The surface we set out to cover, on a DUF2931 family protein from an unclassified Bermanella, was a patch of strands and loops where tyrosines and a histidine lay among charged side chains. Our binder was an antibody Fv. Nothing here was measured experimentally; every structure and binding effect was a computed prediction.

The target sequence was: MVQKLKQLFLSALLLNLLGCATTIDYMVVGTGTHRDNKVHAGIIEFDNKWTAIGGIMTCCWEWATGTQGIYDTPPPKSVYVKWYDYEPGIYYEATLSLSENLYELATNIPPYHRGVEEVKSHPYLIIGFGENGEVVVWISNSARDGNKTGRVLHEVGRAQAKVVEKDTPRS

The starting Fv was: VH: DVQLQESGPSLVKPSQTLSLTCSVTGDSSRFVLWSWIRKFPGNRLEYMGYVFYDGQTYYNPSLKSRISITRDTSKNQYYLDLNSVTTEDTATYYCANGLGLYWGQGTLVTVSA VL: DIVLTQSPATLSVTPGNSVSLSCRASQSVSKFLHWYQQKSHESPRLLIKFTSKSVSGIPSRFSGSGSGTDFTLSINSVETEDFGMYFCQQDWDFPYTFGGGTKLEIK

Co-folded model of the target and the binder:
Amino acid sequence: MVQKLKQLFLSALLLNLLGCATTIDYMVVGTGTHRDNKVHAGIIEFDNKWTAIGGIMTCCWEWATGTQGIYDTPPPKSVYVKWYDYEPGIYYEATLSLSENLYELATNIPPYHRGVEEVKSHPYLIIGFGENGEVVVWISNSARDGNKTGRVLHEVGRAQAKVVEKDTPRS
Amino acid sequence: DVQLQESGPSLVKPSQTLSLTCSVTGDSSRFVLWSWIRKFPGNRLEYMGYVFYDGQTYYNPSLKSRISITRDTSKNQYYLDLNSVTTEDTATYYCANGLGLYWGQGTLVTVSA
Amino acid sequence: DIVLTQSPATLSVTPGNSVSLSCRASQSVSKFLHWYQQKSHESPRLLIKFTSKSVSGIPSRFSGSGSGTDFTLSINSVETEDFGMYFCQQDWDFPYTFGGGTKLEIK
Repeated sequence: MVQKLKQLFLSALLLNLLGCATTIDYMVVGTGTHRDNKVHAGIIEFDNKWTAIGGIMTCCWEWATGTQGIYDTPPPKSVYVKWYDYEPGIYYEATLSLSENLYELATNIPPYHRGVEEVKSHPYLIIGFGENGEVVVWISNSARDGNKTGRVLHEVGRAQAKVVEKDTPRS
Repeated sequence: DVQLQESGPSLVKPSQTLSLTCSVTGDSSRFVLWSWIRKFPGNRLEYMGYVFYDGQTYYNPSLKSRISITRDTSKNQYYLDLNSVTTEDTATYYCANGLGLYWGQGTLVTVSA
Repeated sequence: DIVLTQSPATLSVTPGNSVSLSCRASQSVSKFLHWYQQKSHESPRLLIKFTSKSVSGIPSRFSGSGSGTDFTLSINSVETEDFGMYFCQQDWDFPYTFGGGTKLEIK
């Protein structure tokens, strides 16, 4: 009797933990590059399963431009990116492993302030396409800085991309 | 080492579709943008549009839905279709890579009845 | 659309002298401003890319400068083969645009 109750309680606890821990209700994916740079992100693919909109960007580092809302997603563990850097005339590819604490960062996003006004926010997953093949991914409570306090920006991935020698499928 | 060559009709009647082919020879493996540009009488150049390496197209808003640029990577060719032409579309048409290093010789297309 | 205004429309020069051609943009194009030469019956030829970067096979007498909205093509010691049309072109913001051109002719 006691042993069966312990097993039932442990099973119920494990189911509750698994049921609570598996999705992010709403997250915004956005992209950016350094000021006065021009990048075309052709592929942004999470966990070999779903893609985000890339496109052309000319600003800004650590900001989410060209944004897309994603509902009820498992926390991404990896992202594959392929992008063209217009000035050197080179396109790059990389696969980034994303931090294991991404779920906790995204689901515990703090508000920020605009003056005295508290603004409730949702998580922004920001992909920054840098110079010389650098790519960084952050979780933030805000698409951009400026006229606010309490913005957070947590790096959750970083890689140095390789030059694409020819246009080949990732797999 | 890379050559581009335009081909197609030199005379098109108003309201018809102008169709041109750009044939690419040599090593174009690093080309990302595949462009069409035209030069009007009087030396005015217009960037018509391009197709990007991922298949996305970008068309000059002045051409709206009249323009289509497509690519056949197996033939190393890309194409211009311009619908519903008028005499104002009379121009020399160039294909070029997006960096502007390689241009075709250009082909004069006259639109007249 | 970003308008590129080239001046002067025509520039007469004696071979051996140096010249500067102006291109002004209606809004910033960052460094994404390129210079082309086009001689009679030829296709455009890229001279300078990204404001000031050299292009393989282009004589060193061609140079570019500027930023944002004001750009200059300089030709040091003009040679007889340099006569023809010169265009600036921006590819910062779509639609990409060309300037109206400067004709370089013998004085």

Numbering ran sequentially along each chain, and antibody residues carry the label VH or VL.

The first mutant was VH Y58M + VL S30Y. VH Y58, in CDR-H2, had rested against target H40 and I56, while VL S30, in CDR-L1, hydrogen-bonded to target D36. Predicted binding was severely impaired. No reliable complex emerged, so either the lost ring or the bulkier replacement for serine could have been responsible.

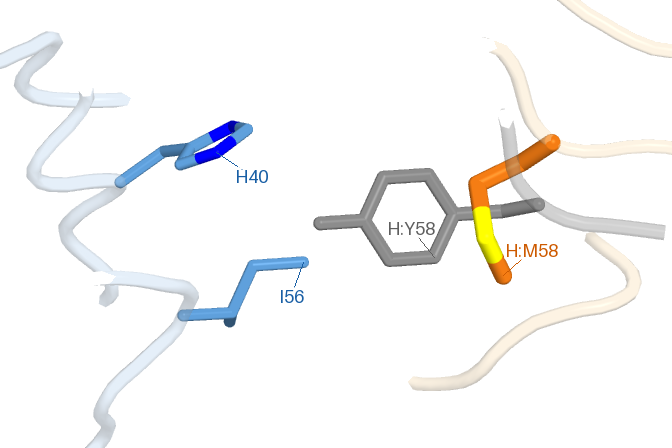
VH Y58M beside target H40 and I56, with the old side chain gray, the new one orange and target residues blue. Throughout, dashed lines are the polar contacts of just the one model drawn; some don't hold up in repeat predictions, and the text doesn't count them.

Next came VH L33I + Q56R, in CDR-H1 and CDR-H2, where the old residues grazed target Y86 and H40, respectively. The computed verdict was inconsequential. Isoleucine met target Y84 and Y86, and arginine hydrogen-bonded to the backbone of target A41, but the added contacts brought no net gain, and we kept neither change.

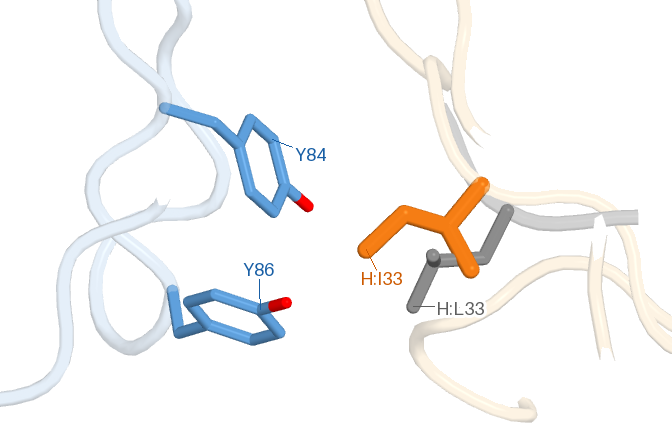
VH L33I with target Y84 and Y86.

In VH L33Y + Y53F, the same leucine changed along with a CDR-H2 tyrosine that brushed target G42, K82 and D167. This mutant was expected to grip more tightly, and it became the working design. VH Y33 lay against target Y86, VH F53 against target Y91, and VH D54 gained a hydrogen bond to target H40. Ring contacts plausibly helped, though neither change could claim the credit alone.

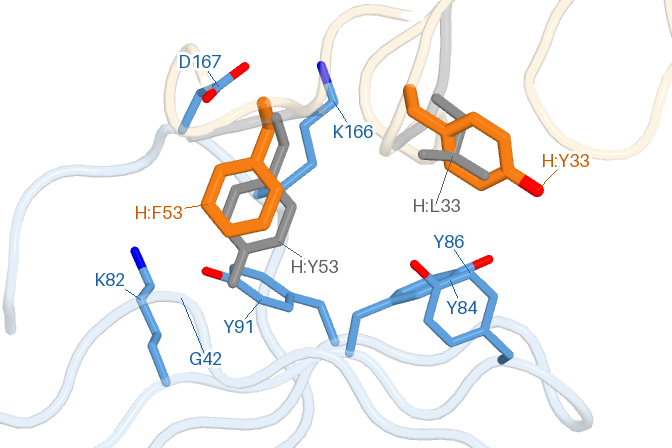
VH L33Y + Y53F amid target residues including Y84, Y86 and Y91.

With VH S29V + Y33K, we replaced a CDR-H1 serine lightly touching target E165 and K166, and the ring beside target Y86. The modelled complex showed greatly impaired binding. It had no dependable arrangement to inspect; a charge may have suited the tyrosine patch poorly, but the valine was also a suspect.

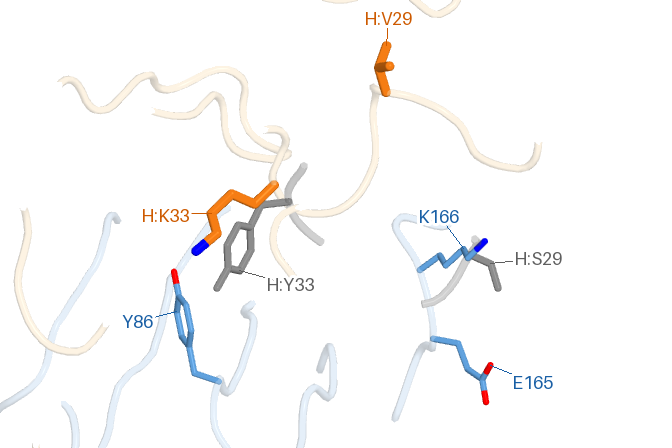
VH S29V + Y33K near target Y86, E165 and K166.

VH R30M altered a CDR-H1 arginine with no consistent partner on the target. Predicted binding was preserved. Methionine skimmed target E165, and VH S29 gained a hydrogen bond to that glutamate. The positive charge seemed dispensable at this stage, but with nothing gained overall, arginine stayed.

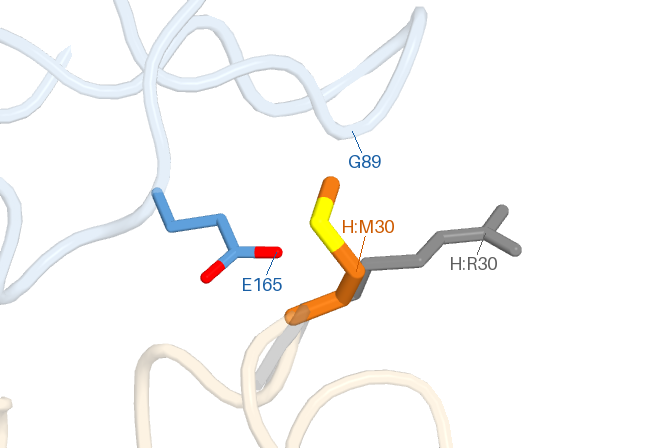
VH R30M near target G89 and E165.

VH S29D + F52D changed that serine near target E165 and K166 again, together with a CDR-H2 ring lying against target H40 and Y84. The computed verdict was strongly detrimental. No credible pose was found. Putting a carboxylate among aromatic rings could have been costly, as could placing another near target E165.

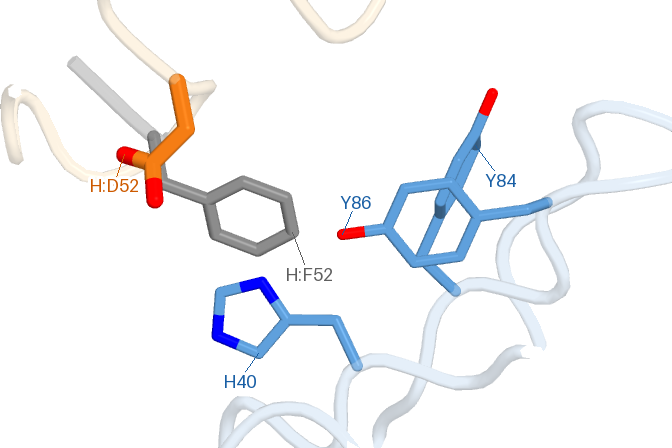
VH F52D with target H40, Y84 and Y86.

Then VH F53E replaced the phenylalanine resting on target Y91. The binder was predicted to hold on more tightly, and glutamate entered the working design. It kept contact with target Y91, added a hydrogen bond to it, and formed a salt bridge with target K166, while VH Q56 settled against target H40. An acid apparently served both the tyrosine hydroxyl and the lysine in a way phenylalanine could not.

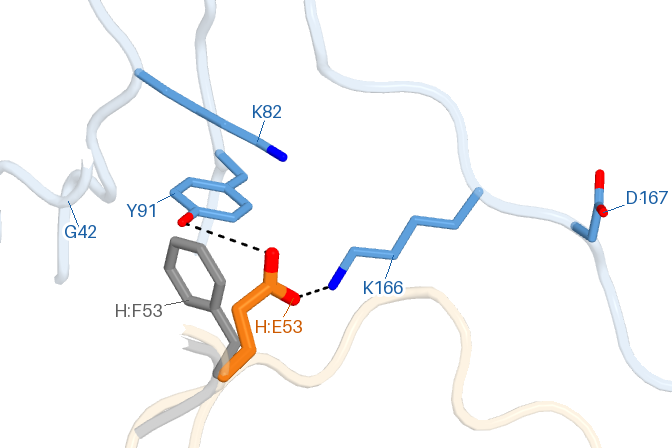
VH F53E among target residues including Y91, K166 and D167.

In VH F31L + D54T, the CDR-H1 phenylalanine had only grazed target K166, and the CDR-H2 aspartate had hydrogen-bonded to target H40. The modelled complex showed improved binding, so both changes were carried forward. VH L31 and S28 made backbone hydrogen bonds to target K166, and VH R30 met target E165. Threonine sat against target G42, while VH Q56 took over the hydrogen bond to target H40. Perhaps CDR-H1 now fitted the target loop more closely, although the two contributions could not be separated.

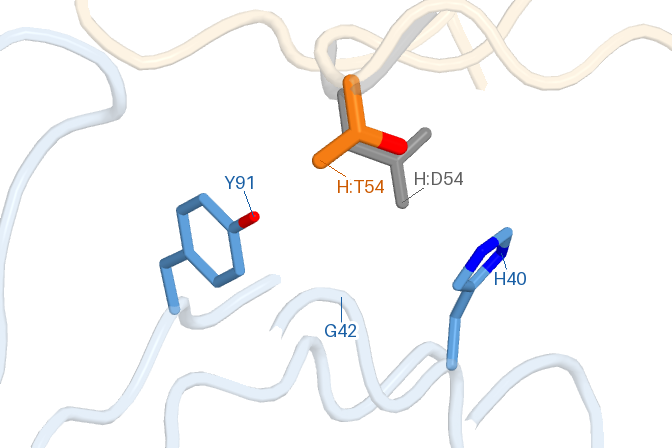
VH D54T with target H40, G42 and Y91.

VH F52L exchanged a ring that by now touched target H40, Y84 and Y91. Predicted binding was badly impaired. Leucine reached only the histidine, and despite new contacts elsewhere, hydrogen bonds from VH S28, S29 and L31 to target E165 and K166 disappeared. VH E53 also ended up near the like charge of target D167. Hydrophobicity alone seemed insufficient; the broad ring probably helped seat the neighboring loops.

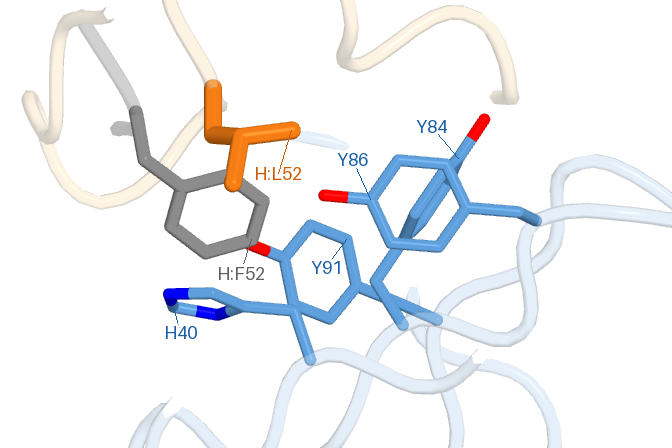
VH F52L with target H40, Y84, Y86 and Y91.

VH S29G removed a side chain hydrogen-bonded to target E165, at a position whose backbone bonded to that of target K166. The computed effect was negligible. The backbone bond survived, and target K166 gained a salt bridge from VH D27 and contact with VH W34, possibly offsetting the lost hydroxyl. We retained serine.

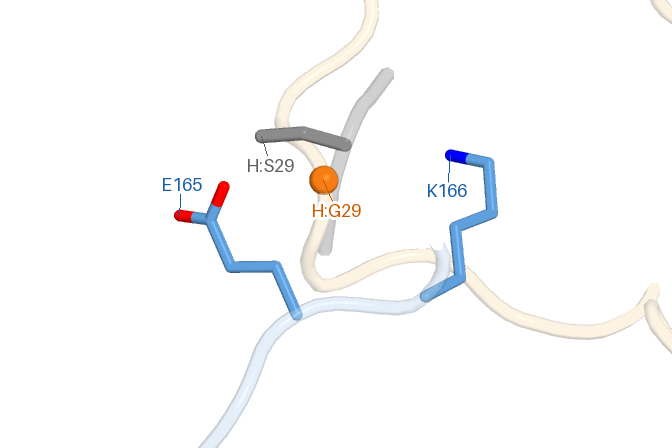
VH S29G beside target E165 and K166.

VH W34Y + F52L changed a CDR-H1 tryptophan at the fringe of target K166, plus the ring contacting target H40, Y84 and Y91. The expected grip was far looser. No trustworthy pose resulted, and since VH F52L had been so costly alone, we learned little about the tyrosine.

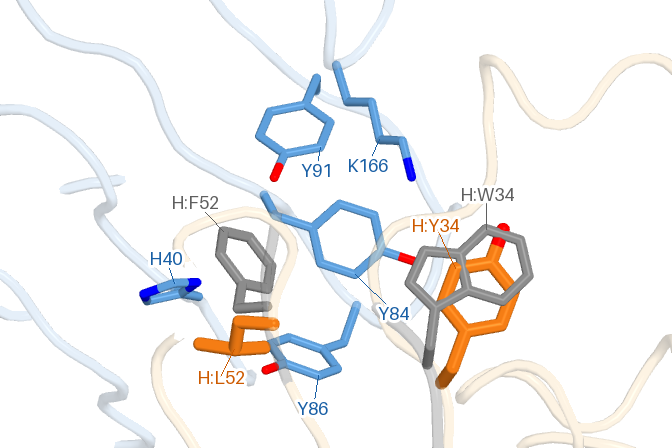
VH W34Y + F52L with target H40, Y84, Y86, Y91 and K166.

For VH Y33N + VL F50H, the outgoing tyrosine lay against target Y84 and Y86, and the CDR-L2 phenylalanine against target E87. The modelled complex showed much weaker binding. Asparagine scarcely reached target Y86, whereas histidine kept contact with target E87 and hydrogen-bonded to its backbone. That suggested lost packing at VH 33, without clearing the histidine.

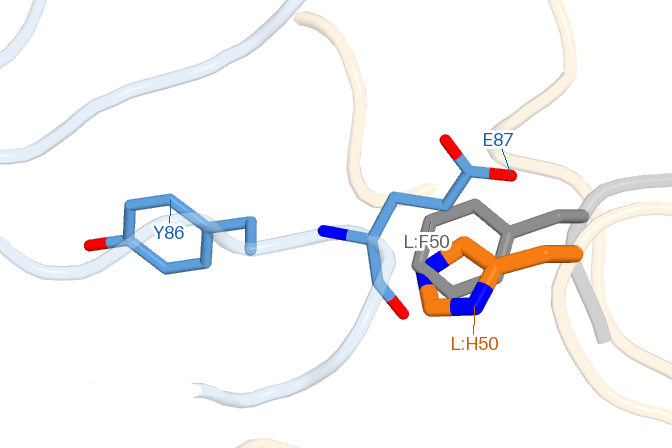
VL F50H with target Y86 and E87.

VH E53N replaced the glutamate that hydrogen-bonded to target Y91 and touched target K166. Predicted binding was impaired. Asparagine hydrogen-bonded to target Y91 and D167 but lost the lysine, and VH S28 and S29 lost their bonds to that loop. Glutamate's reach or charge probably mattered, even though its salt bridge was no longer evident in the working design.

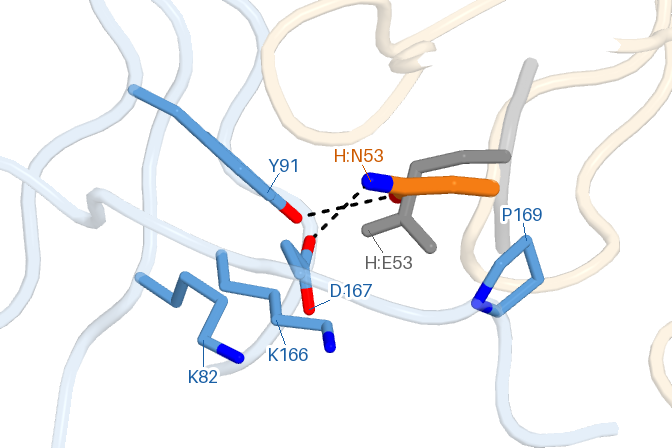
VH E53N among target residues including Y91, K166 and D167.

VL F32L + D91S changed two neighbors of target K38: a CDR-L1 ring resting against it and a CDR-L3 aspartate bound to it through a backbone hydrogen bond. The computed verdict was heavily detrimental. Both contacts persisted, leaving the size of the drop unexplained, though VH F52, VH T54 and VL K31 each lost a contact. Removing a negative charge near the lysine may have contributed.

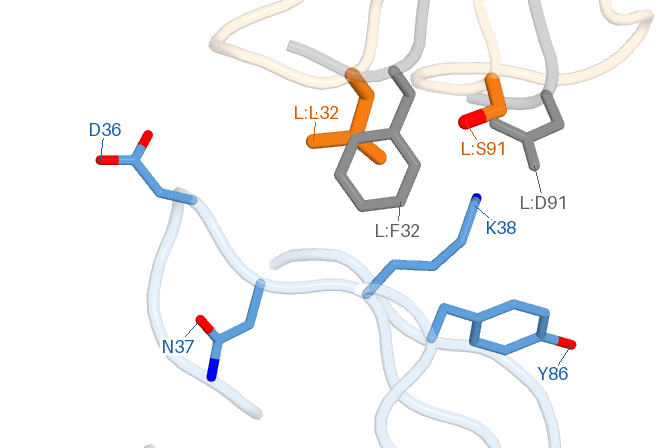
VL F32L + D91S with target D36, N37, K38 and Y86.

The best design overall carried VH F31L + L33Y + Y53E + D54T, with VL unchanged, and was predicted to bind far better than the start, through a confidently modelled interface.

Its sequence was: VH: DVQLQESGPSLVKPSQTLSLTCSVTGDSSRLVYWSWIRKFPGNRLEYMGYVFETGQTYYNPSLKSRISITRDTSKNQYYLDLNSVTTEDTATYYCANGLGLYWGQGTLVTVSA VL: DIVLTQSPATLSVTPGNSVSLSCRASQSVSKFLHWYQQKSHESPRLLIKFTSKSVSGIPSRFSGSGSGTDFTLSINSVETEDFGMYFCQQDWDFPYTFGGGTKLEIK

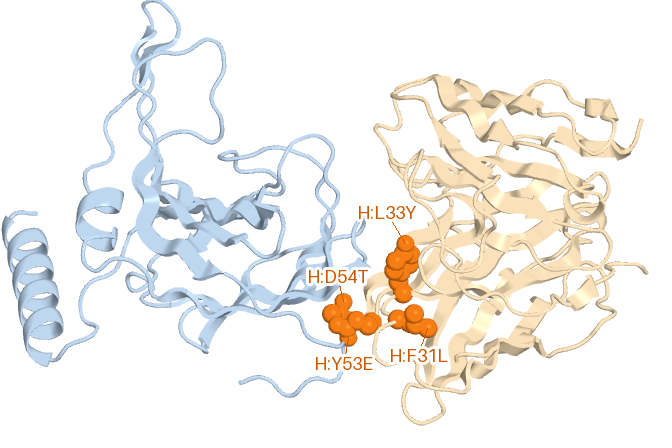
The final complex, with the target pale blue, the binder pale orange and side chains differing from the start as orange spheres.

So what did this target want? The predictions most clearly favored phenylalanine at VH 52, against target H40, Y84 and Y91, and glutamate at VH 53, between target Y91 and K166. With less certainty, because the changes came in pairs, they favored tyrosine at VH 33 for target Y84 and Y86, leucine at VH 31 and threonine at VH 54, with the CDR-H1 backbone bonded to target K166. The side chains at VH 29 and 30 appeared less critical.

The preferred design also kept VH Y58 against target H40 and I56, VL S30 and W92 at target D36, VL F32, D91 and Y96 around target K38, and VL K31, F50 and K53 around target E87. The predictions argued against giving up the ring at VH 52 or trading the acid at VH 53 for a shorter amide and, more tentatively, against lysine or asparagine at VH 33 or disturbing those VL contacts.